# Mutants of a minibinder against an Amycolatopsis AcrR-family regulator

The target was an AcrR-family DNA-binding transcriptional regulator from Amycolatopsis.

Target sequence: MSGPARDGRAARWEGQRERRRAEFVEAAIAAIEEHGPDVLTEQIAARAGVARTRLYRHFADRADLQEAVCRRIVERLMGELAPIWRRGRSPMELITSAVDTILRWLGAHEPLYRYLGRCSRVDSGRSAALGDVTGTFALSLSRLLTGALDTLGRDGRGTEPFCFGLVAFTEASVGRWLARPGDLPAADFSADLVRGLWALLDAFLRERGVPVDPDRPLPEQLPIPALAPDPARSVTPGESERHPANRAFRDRRSGARVSAPRTNADARPHG

Starting binder sequence: MDLYDILKELFNEFFEEQWEAFKEIIRRYRESGGSGSEEDDESLYAKFFRYMLFSVIVFIILVVIIVIKNSRR

Backbone model:
């Protein structure tokens, strides 16, 4: 309810549109959980109480709907990961909690994960887009690791192939286990994965003179500028979506760049 | 200056940056005429999802290493 009644009407209409889209996305997730990953658009519409053509008044096309659904699936898992950031935890406890949460989620929400596998399919032998997705993560992690080593006065060369290797190792291990778990329970696989990841990282860091005790609890207070990229060239991520869920994530983050007062602000962790 | 609040903020910022980069990859793929077919054997969304999850693990390790070493200076 803004001062101008005219502007208030437009704002209410946009809020209702965003709410309707969110309602359809929740209906889609429920339909996927009920009917499986091959859910039809008509089944989504039926669960939302509308005809299929009416559903598309709120989504420009199938791809728009799929993106909104996939974004929301990821947001649900990110919400389950949020509690890992508890005081008094060691590096190993944080890693183990994250891996356990991820594997538990994959087991509990298999239809949602399989639905992701139906979206934006490509030919793995011909498409550069798969490598581009790998690159967004591995290069961002490499920049973080290089920055960390620079802060410690250590050589940052080799971080890029190492980060590509870490991500590939994890993807291959988890992918193979999900496809063929055999008689290996999730808890045992999780422990093996965590041990393997730590071993790789520890070896890389020790070679550069950076030994880390994985069992030492993190401090509660820290000078934060060492964690943030330089604010002058910090990433201002491509302007974020206007989805209500994106807004929720943004609200928690939006102050960090500029108002992360102790970090020199424009934190530019990698895309 | 609560370390855990800052770690949460960095984690969420990392995710949003990856999501924005991923949307650009999807846009370029669709503009290149690369609509999926049934012969296609991999999903960009599934790959993003897997890599986001695995990168969380590595991100935690990297940030923790920085924190520990800087706190011992």
């Amino acid at each position: 309810m803004s001062g101008p009644a005219r502007d208030g009407r437009a704002a209410r209409w946009e809020g209702q549109r965003e709410r309707r889209r969110a309602e359809f996305v929740e209906a889609a997730i429920a339909a996927i959980e009920e009917h499986g990953p091959d859910v039809l658009t008509e089944q989504i519409a039926a669960r939302a109480g509308v005809a299929r053509t009416r559903l598309y008044r709120h989504f420009a096309d199938r791809a728009d709907l799929q993106e909104a659904v996939c974004r929301r699936i990821v947001e649900r898992l990110m919400g389950e990961l949020a509690p890992i950031w508890r005081r008094g935890r060691s590096p190993m406890e944080l890693i183990t909690s994250a891996v356990d949460t991820i594997l538990r989620w994959l087991g509990a929400h298999e239809p949602l994960y399989r639905y992701l596998g139906r979206c934006s399919r490509v030919d793995s032998g011909r498409s550069a887009a798969l490598g581009d997705v790998t690159g967004t993560f591995a290069l961002s992690l490499s920049r973080l690791l290089t920055g960390a080593l620079d802060t410690l006065g250590r050589d940052g060369r080799g971080t890029e192939p190492f980060c590509f290797g870490l991500v590939a190792f994890t993807e291959a291990s988890v992918g193979r286990w999900l496809a063929r778990p055999g008689d290996l329970p999730a808890a045992d696989f999780s422990a093996d994965l965590v041990r393997g990841l730590w071993a790789l990282l520890d070896a890389f860091l020790r070679e550069r003179g950076v030994p880390v005790d994985p069992d030492r609890p993190l401090p509660e207070q820290l000078p934060i500028p060492a964690l943030a990229p330089d604010p002058a060239r910090s990433v201002t991520p491509g302007e974020s979506e206007r989805h209500p869920a994106n807004r929720a994530f943004r609200d928690r983050r939006s102050g960090a760049r500029v108002s992360a007062p102790r970090t020199n602000a424009d934190a530019r962790p990698h895309g | 200056m609560d370390l855990y609040d800052i770690l949460k903020e960095l984690f969420n910022e990392f995710f949003e940056e990856q999501w924005e980069a991923f949307k650009e990859i999807i846009r370029r793929y669709r503009e290149s005429g690369g609509s999926g077919s049934e012969e296609d054997d991999e999903s960009l969304y599934a790959k993003f999802f897997r890599y986001m999850l695995f990168s969380v693990i590595v991100f935690i390790i990297l940030v923790v290493i920085i924190v520990i070493k800087n706190s011992r200076r």

Every structure and binding outcome below came from prediction, not from measurement.

## 1. E38D+Y51M

In the starting binder, the first template, loop residue E38 had no stable contact. Y51, in helix 2, lay against target T134, F137 and V167 and hydrogen-bonded to E171. Predicted affinity rose, and this mutant became the template. M51 kept the same neighbors without the hydrogen bond, while D38 remained unengaged. Flexible methionine may suit this partly nonpolar site, although neither mutation was tested alone.

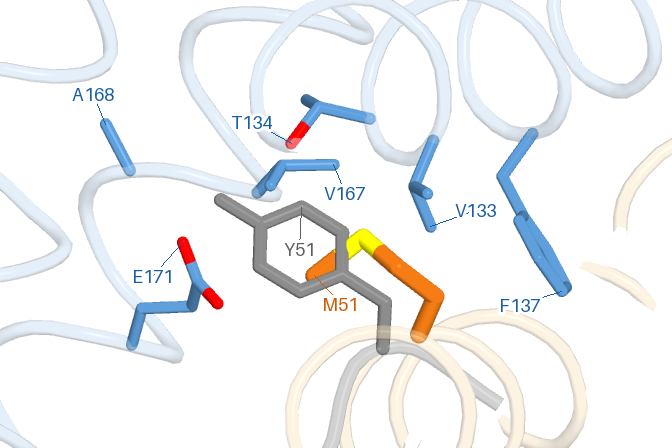
Y51M beside target T134, F137, V167 and E171, with the old side chain gray, the new one orange and target residues blue. Each close-up shows one of several predicted models, with close polar atoms joined by dashes; some don't hold up in repeat predictions, and the text doesn't count them.

## 2. E13R+S32E+I61L+V64T

Binder E13 and S32, in helix 1, had no lasting partners. In helix 2, I61 touched target W198 and L201, and V64 touched P91 and V212. The mutant was predicted to bind better and replaced the template. R13 reached target P229, E32 hydrogen-bonded to S127, L61 met I95 and L201, and T64 met P91, L94 and L218. New helix 1 contacts or a better helix 2 fit could each have contributed.

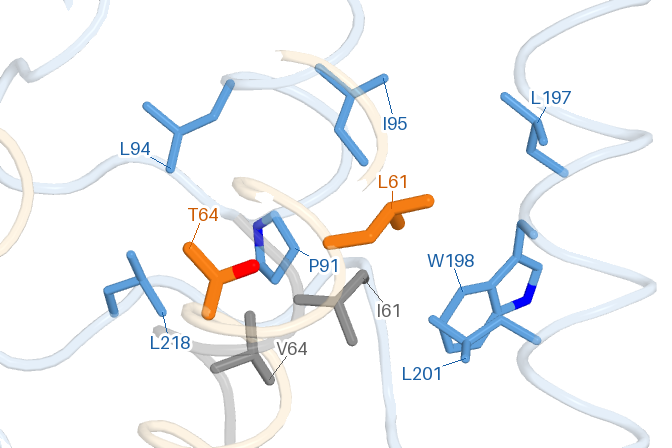
I61L and V64T among target P91, L94, I95, W198, L201 and L218.

## 3. E9K+I65A

Binder E9 rested on target P229, and I65 on W198, L201, L205 and V212. Predicted affinity was essentially unchanged, so the template was retained. K9 still touched target P229, whereas A65 kept only V212. Position 65 apparently tolerated a small side chain, unless the charge reversal at position 9 offset a loss.

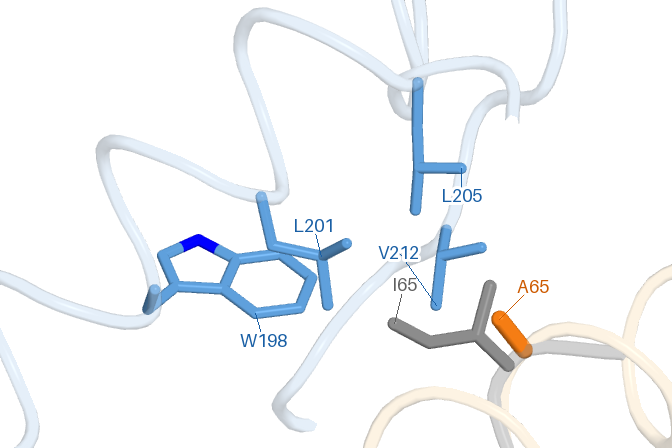
I65A near target W198, L201, L205 and V212.

## 4. Y45K+V67L

Early in helix 2, binder Y45 contacted target E67, C70, L116, C119 and S120; near its far end, V67 touched target P219. The pair was expected to hurt binding severely and was discarded. The pose shifted, K45 had no stable partner, and L67 met target L222 and L227. Loss of the aromatic ring was the likelier cause, since lysine lacks its broad packing surface.

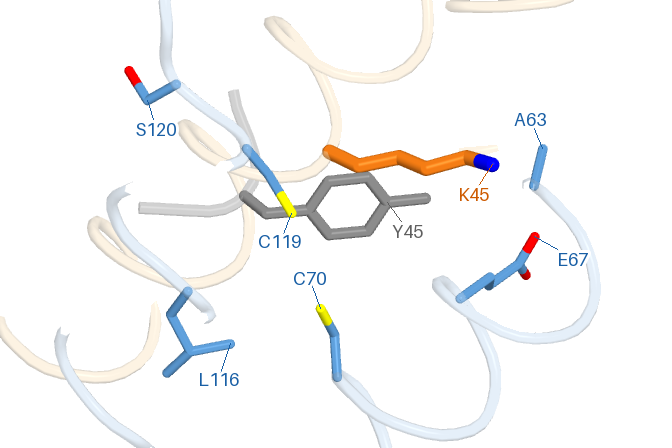
Y45K near target E67, C70, L116, C119 and S120.

## 5. Y4R+I25Y+L61F+R73F

Binder Y4 lay on target W85, I25 on D132 and V133, and L61 on I95 and L201; terminal R73 sat near the like-charged target R154. Predicted affinity fell sharply, and the template stayed. In a shifted pose, R4 still touched target W85, Y25 hydrogen-bonded to S127 and the G131 backbone, F61 added L197 and W198, and F73 had no stable contact. The larger rings at positions 25 and 61 may have displaced the helices, but no mutation could be singled out.

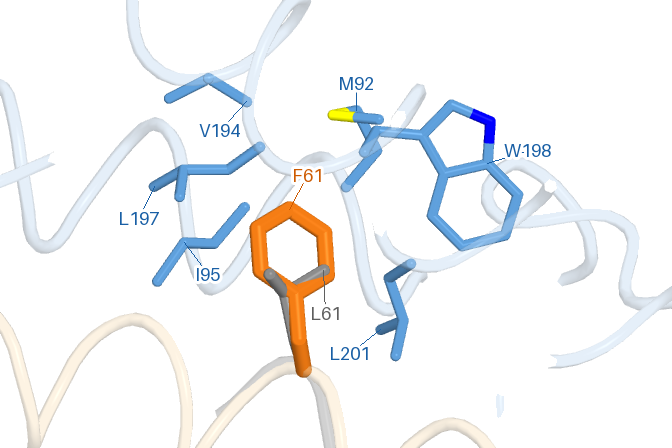
L61F among target I95, L197, W198 and L201.

## 6. S43G+K47R

Binder S43, in the short strand, hydrogen-bonded to the backbone of target L116 and C119. K47 touched target L130 and V133, hydrogen-bonded to T134 and formed a salt bridge with E171. The mutant was predicted to bind about as well as the template and was not adopted. G43 only grazed the target. R47 lost the salt bridge but gained a hydrogen bond to the target L130 backbone, and binder A46 gained one to the L116 backbone, perhaps compensating.

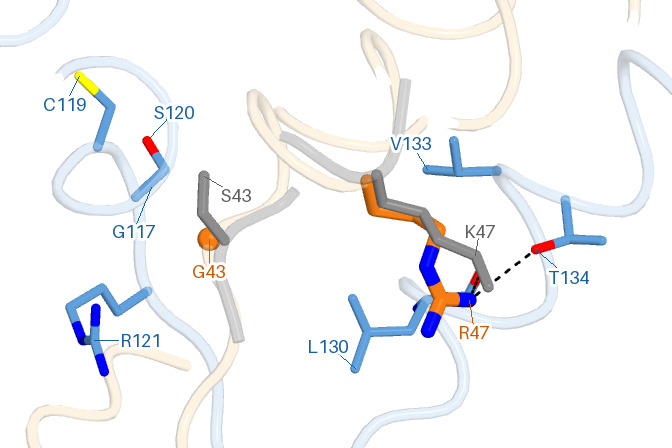
S43G and K47R near target G117, C119, L130, V133 and T134.

## 7. Y29F+F59I

Binder Y29, late in helix 1, touched target A128 and A129 and hydrogen-bonded to D132. F59, in helix 2, leaned on target L144. Predicted affinity fell, and neither mutation was kept. F29, lacking the hydroxyl, touched target V122 instead, and I59 made no stable contact. Either the missing hydrogen bond or the shorter reach at position 59 could have been responsible.

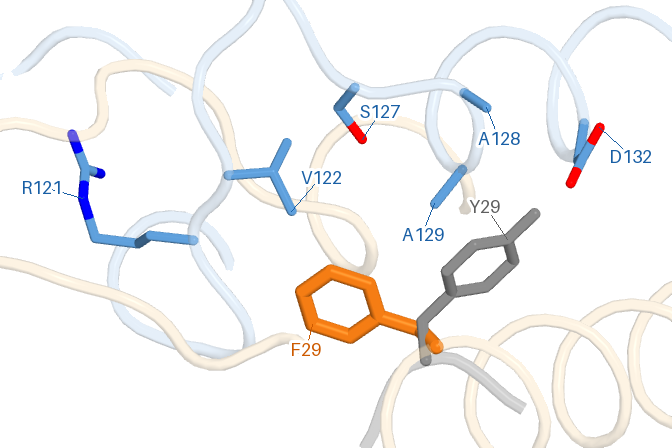
Y29F near target V122, A128, A129 and D132.

## 8. M1K+Y29F+F54Y+L62G

Binder M1 shared a backbone hydrogen bond with target L222, and Y29 again engaged A128, A129 and D132. F54 touched target T170, while L62 nestled among L144, L145 and L201. This mutant was predicted to bind far worse and was set aside. K1 made only glancing contact, F29 moved to target V122, Y54 added E171 and V174, and G62 merely brushed A148. Glycine plausibly left a hydrophobic cavity and destabilized helix 2, though its effect was not isolated.

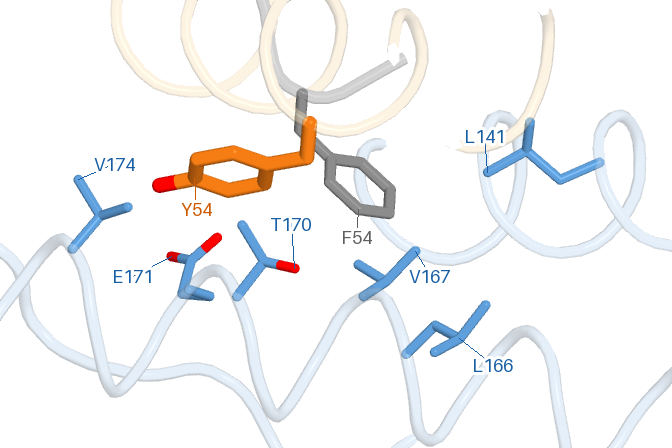
F54Y beside target T170, E171 and V174.

## 9. L3S+G33A

Binder L3 touched target P219, Q221 and L222 and shared a backbone hydrogen bond with E220. Loop residue G33 skimmed target R121 to D123. Predicted affinity held steady, as did the template. S3 preserved the backbone bond and added side-chain hydrogen bonds to the target P219 and E220 backbone, while A33 touched S120. These polar contacts may have substituted for leucine packing.

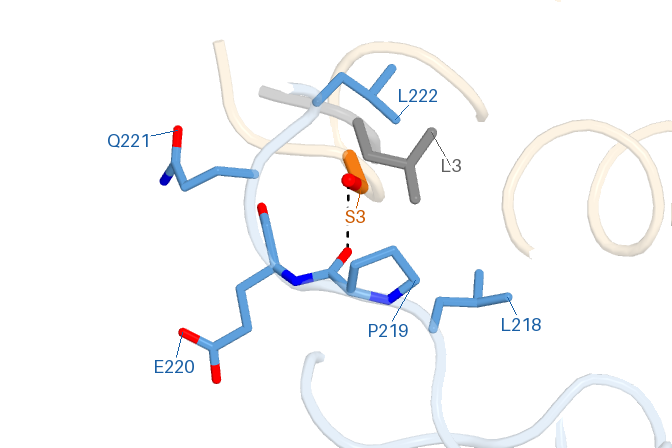
L3S beside target P219, E220, Q221 and L222.

## 10. F15S+A46Y

Binder F15, in helix 1, lay against target R71, V74 and E75, and A46, in helix 2, against L116. The mutations were expected to hurt binding greatly and were rejected. No reliable binding arrangement was predicted, so new contacts could not be assigned. Serine may have removed an aromatic anchor, tyrosine may have crowded a site sized for alanine, or both.

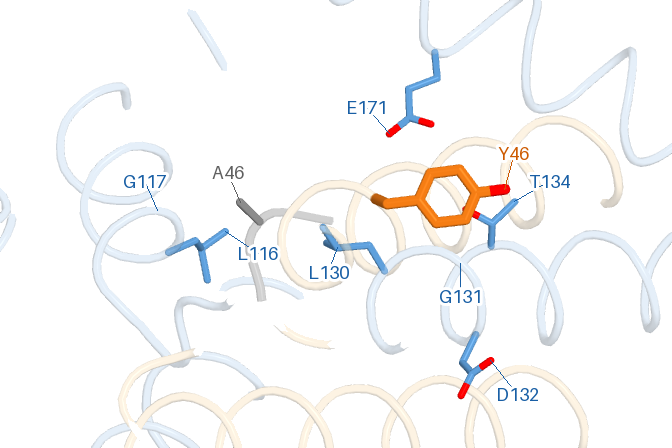
A46Y laid onto the template's pose, near target L116, G117, L130, T134 and E171.

## 11. L3I+I57V

Binder L3 contacted target P219 to L222, and I57, midway along helix 2, touched V99. No appreciable change in affinity was predicted, and the template was kept. I3 retained the backbone bond to target E220 and contact with L222; V57 touched L197 instead of V99. Since leucine, serine and isoleucine all preserved that bond, the main chain probably mattered more than the side chain at position 3.

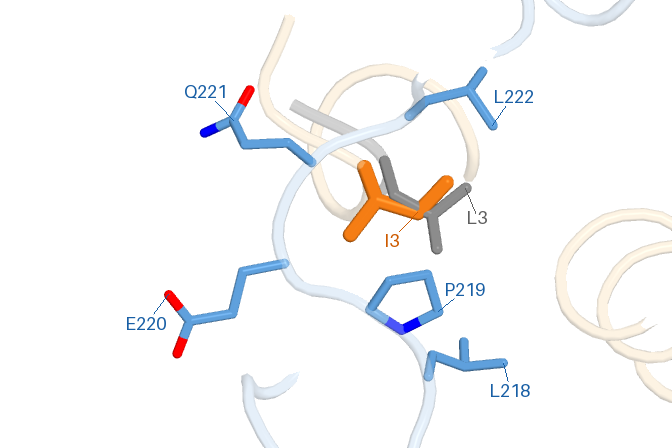
L3I beside target P219, E220, Q221 and L222.

## 12. E9L+K69A

Binder E9 touched target P229, and K69, near the end of helix 2, touched L152 and V210. Predicted affinity rose, making this mutant the new template. L9 stayed on target P229, while A69 only lightly contacted L152, V210 and V212. Removing charges from nonpolar surroundings may have helped, as may alanine's preference for helices. That reading was consistent with the lack of gain in mutant 3, where position 9 remained charged.

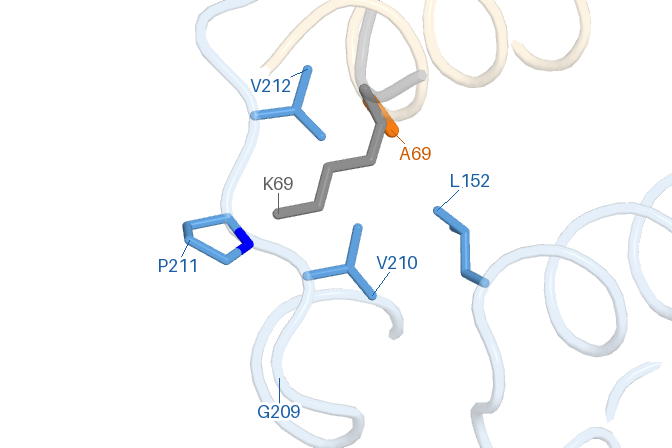
K69A near target L152, V210 and V212.

## 13. Y29F+I68W

In this template, binder Y29 touched target V122, and I68 sat among P91, V212, R216 and L218. The mutant was predicted to bind worse and was not carried forward. F29 moved to target R126, and W68 kept the old neighbors while adding D213. The contacts offered no clear explanation, although tryptophan may have been too bulky. Every mutant containing Y29F lost predicted affinity, but each also carried other mutations.

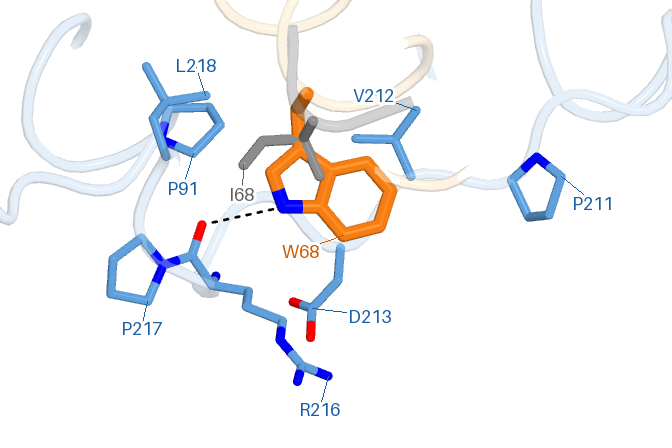
I68W among target P91, V212, D213, R216 and L218.

## 14. E42Q+I60V

Binder E42 paired through its backbone with target V122 and touched S124 and L130. I60 lay among target I84, W85, L94 and I95. The pair was expected neither to help nor to hurt, and the template stood. V60 kept the same partners, whereas Q42 instead hydrogen-bonded to target Q66 and the backbone of Y115 and L116. The strand region seemingly traded one polar arrangement for a comparable one.

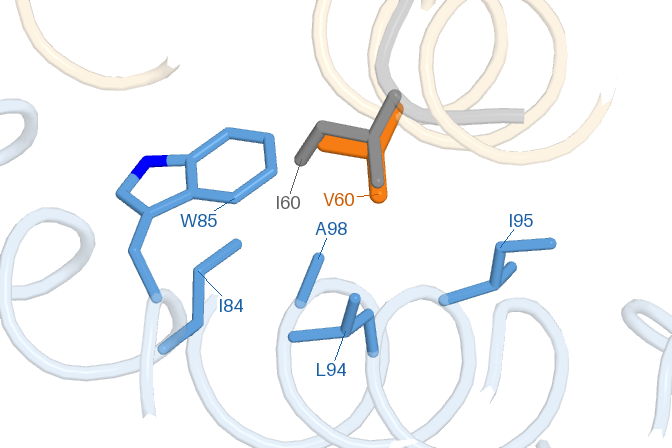
I60V among target I84, W85, L94 and I95.

## 15. K23H+F48I

Binder K23, in helix 1, touched target E67, and F48, in helix 2, touched V133 and F137. Predicted affinity dropped steeply, and both mutations were discarded. H23 hydrogen-bonded to target E67, but I48 kept only V133, and binder F14 also lost contact with F137. Disrupted aromatic packing around target F137 was a plausible cause, though the loss of lysine's charge beside E67 could have contributed.

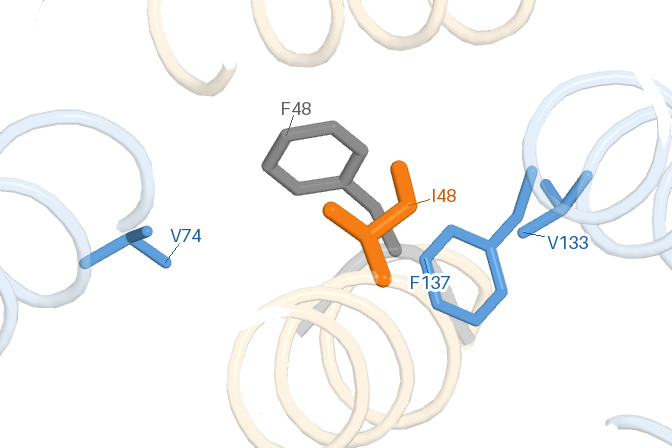
F48I near target V74, V133 and F137.

## Final design and what the predictions favored

The best design was mutant 12, which carried E9L+E13R+S32E+E38D+Y51M+I61L+V64T+K69A. It was predicted, with a confidently modelled interface, to bind far better than the starting binder.

Final binder sequence: MDLYDILKLLFNRFFEEQWEAFKEIIRRYREEGGSGSDEDDESLYAKFFRMMLFSVIVFILLVTIIVIANSRR

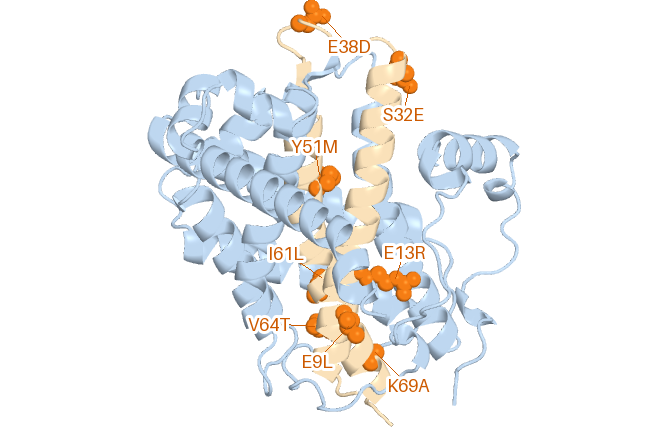
The final complex, with the target pale blue, the binder pale orange and side chains differing from the start as orange spheres.

The predictions favored a long hydrophobic helix 2 supported by aromatic residues on helix 1. Judging from mutants with several changes each, the binder appeared to need rings at position 45, against target C70 and L116, and position 48, against F137. Binder F15 by target V74, a small residue at 46 and a bulky aliphatic residue at 62 also seemed worth preserving. Methionine at 51, leucine at 61, threonine at 64 and uncharged residues at 9 and 69 accompanied predicted gains.

Polar contacts in the final model included backbone pairing of binder E42 with target V122, hydrogen bonds from binder Q18 to target T136 and S140, and salt bridges from binder K47 and R50 to target E171. Binder positions 3, 42, 43, 47, 57, 60 and 65 appeared tolerant of the substitutions tried. The predictions argued against stripping the aromatic anchors, placing glycine within helix 2, replacing Y29 with phenylalanine, or introducing large rings at positions 25, 46, 61 and 68.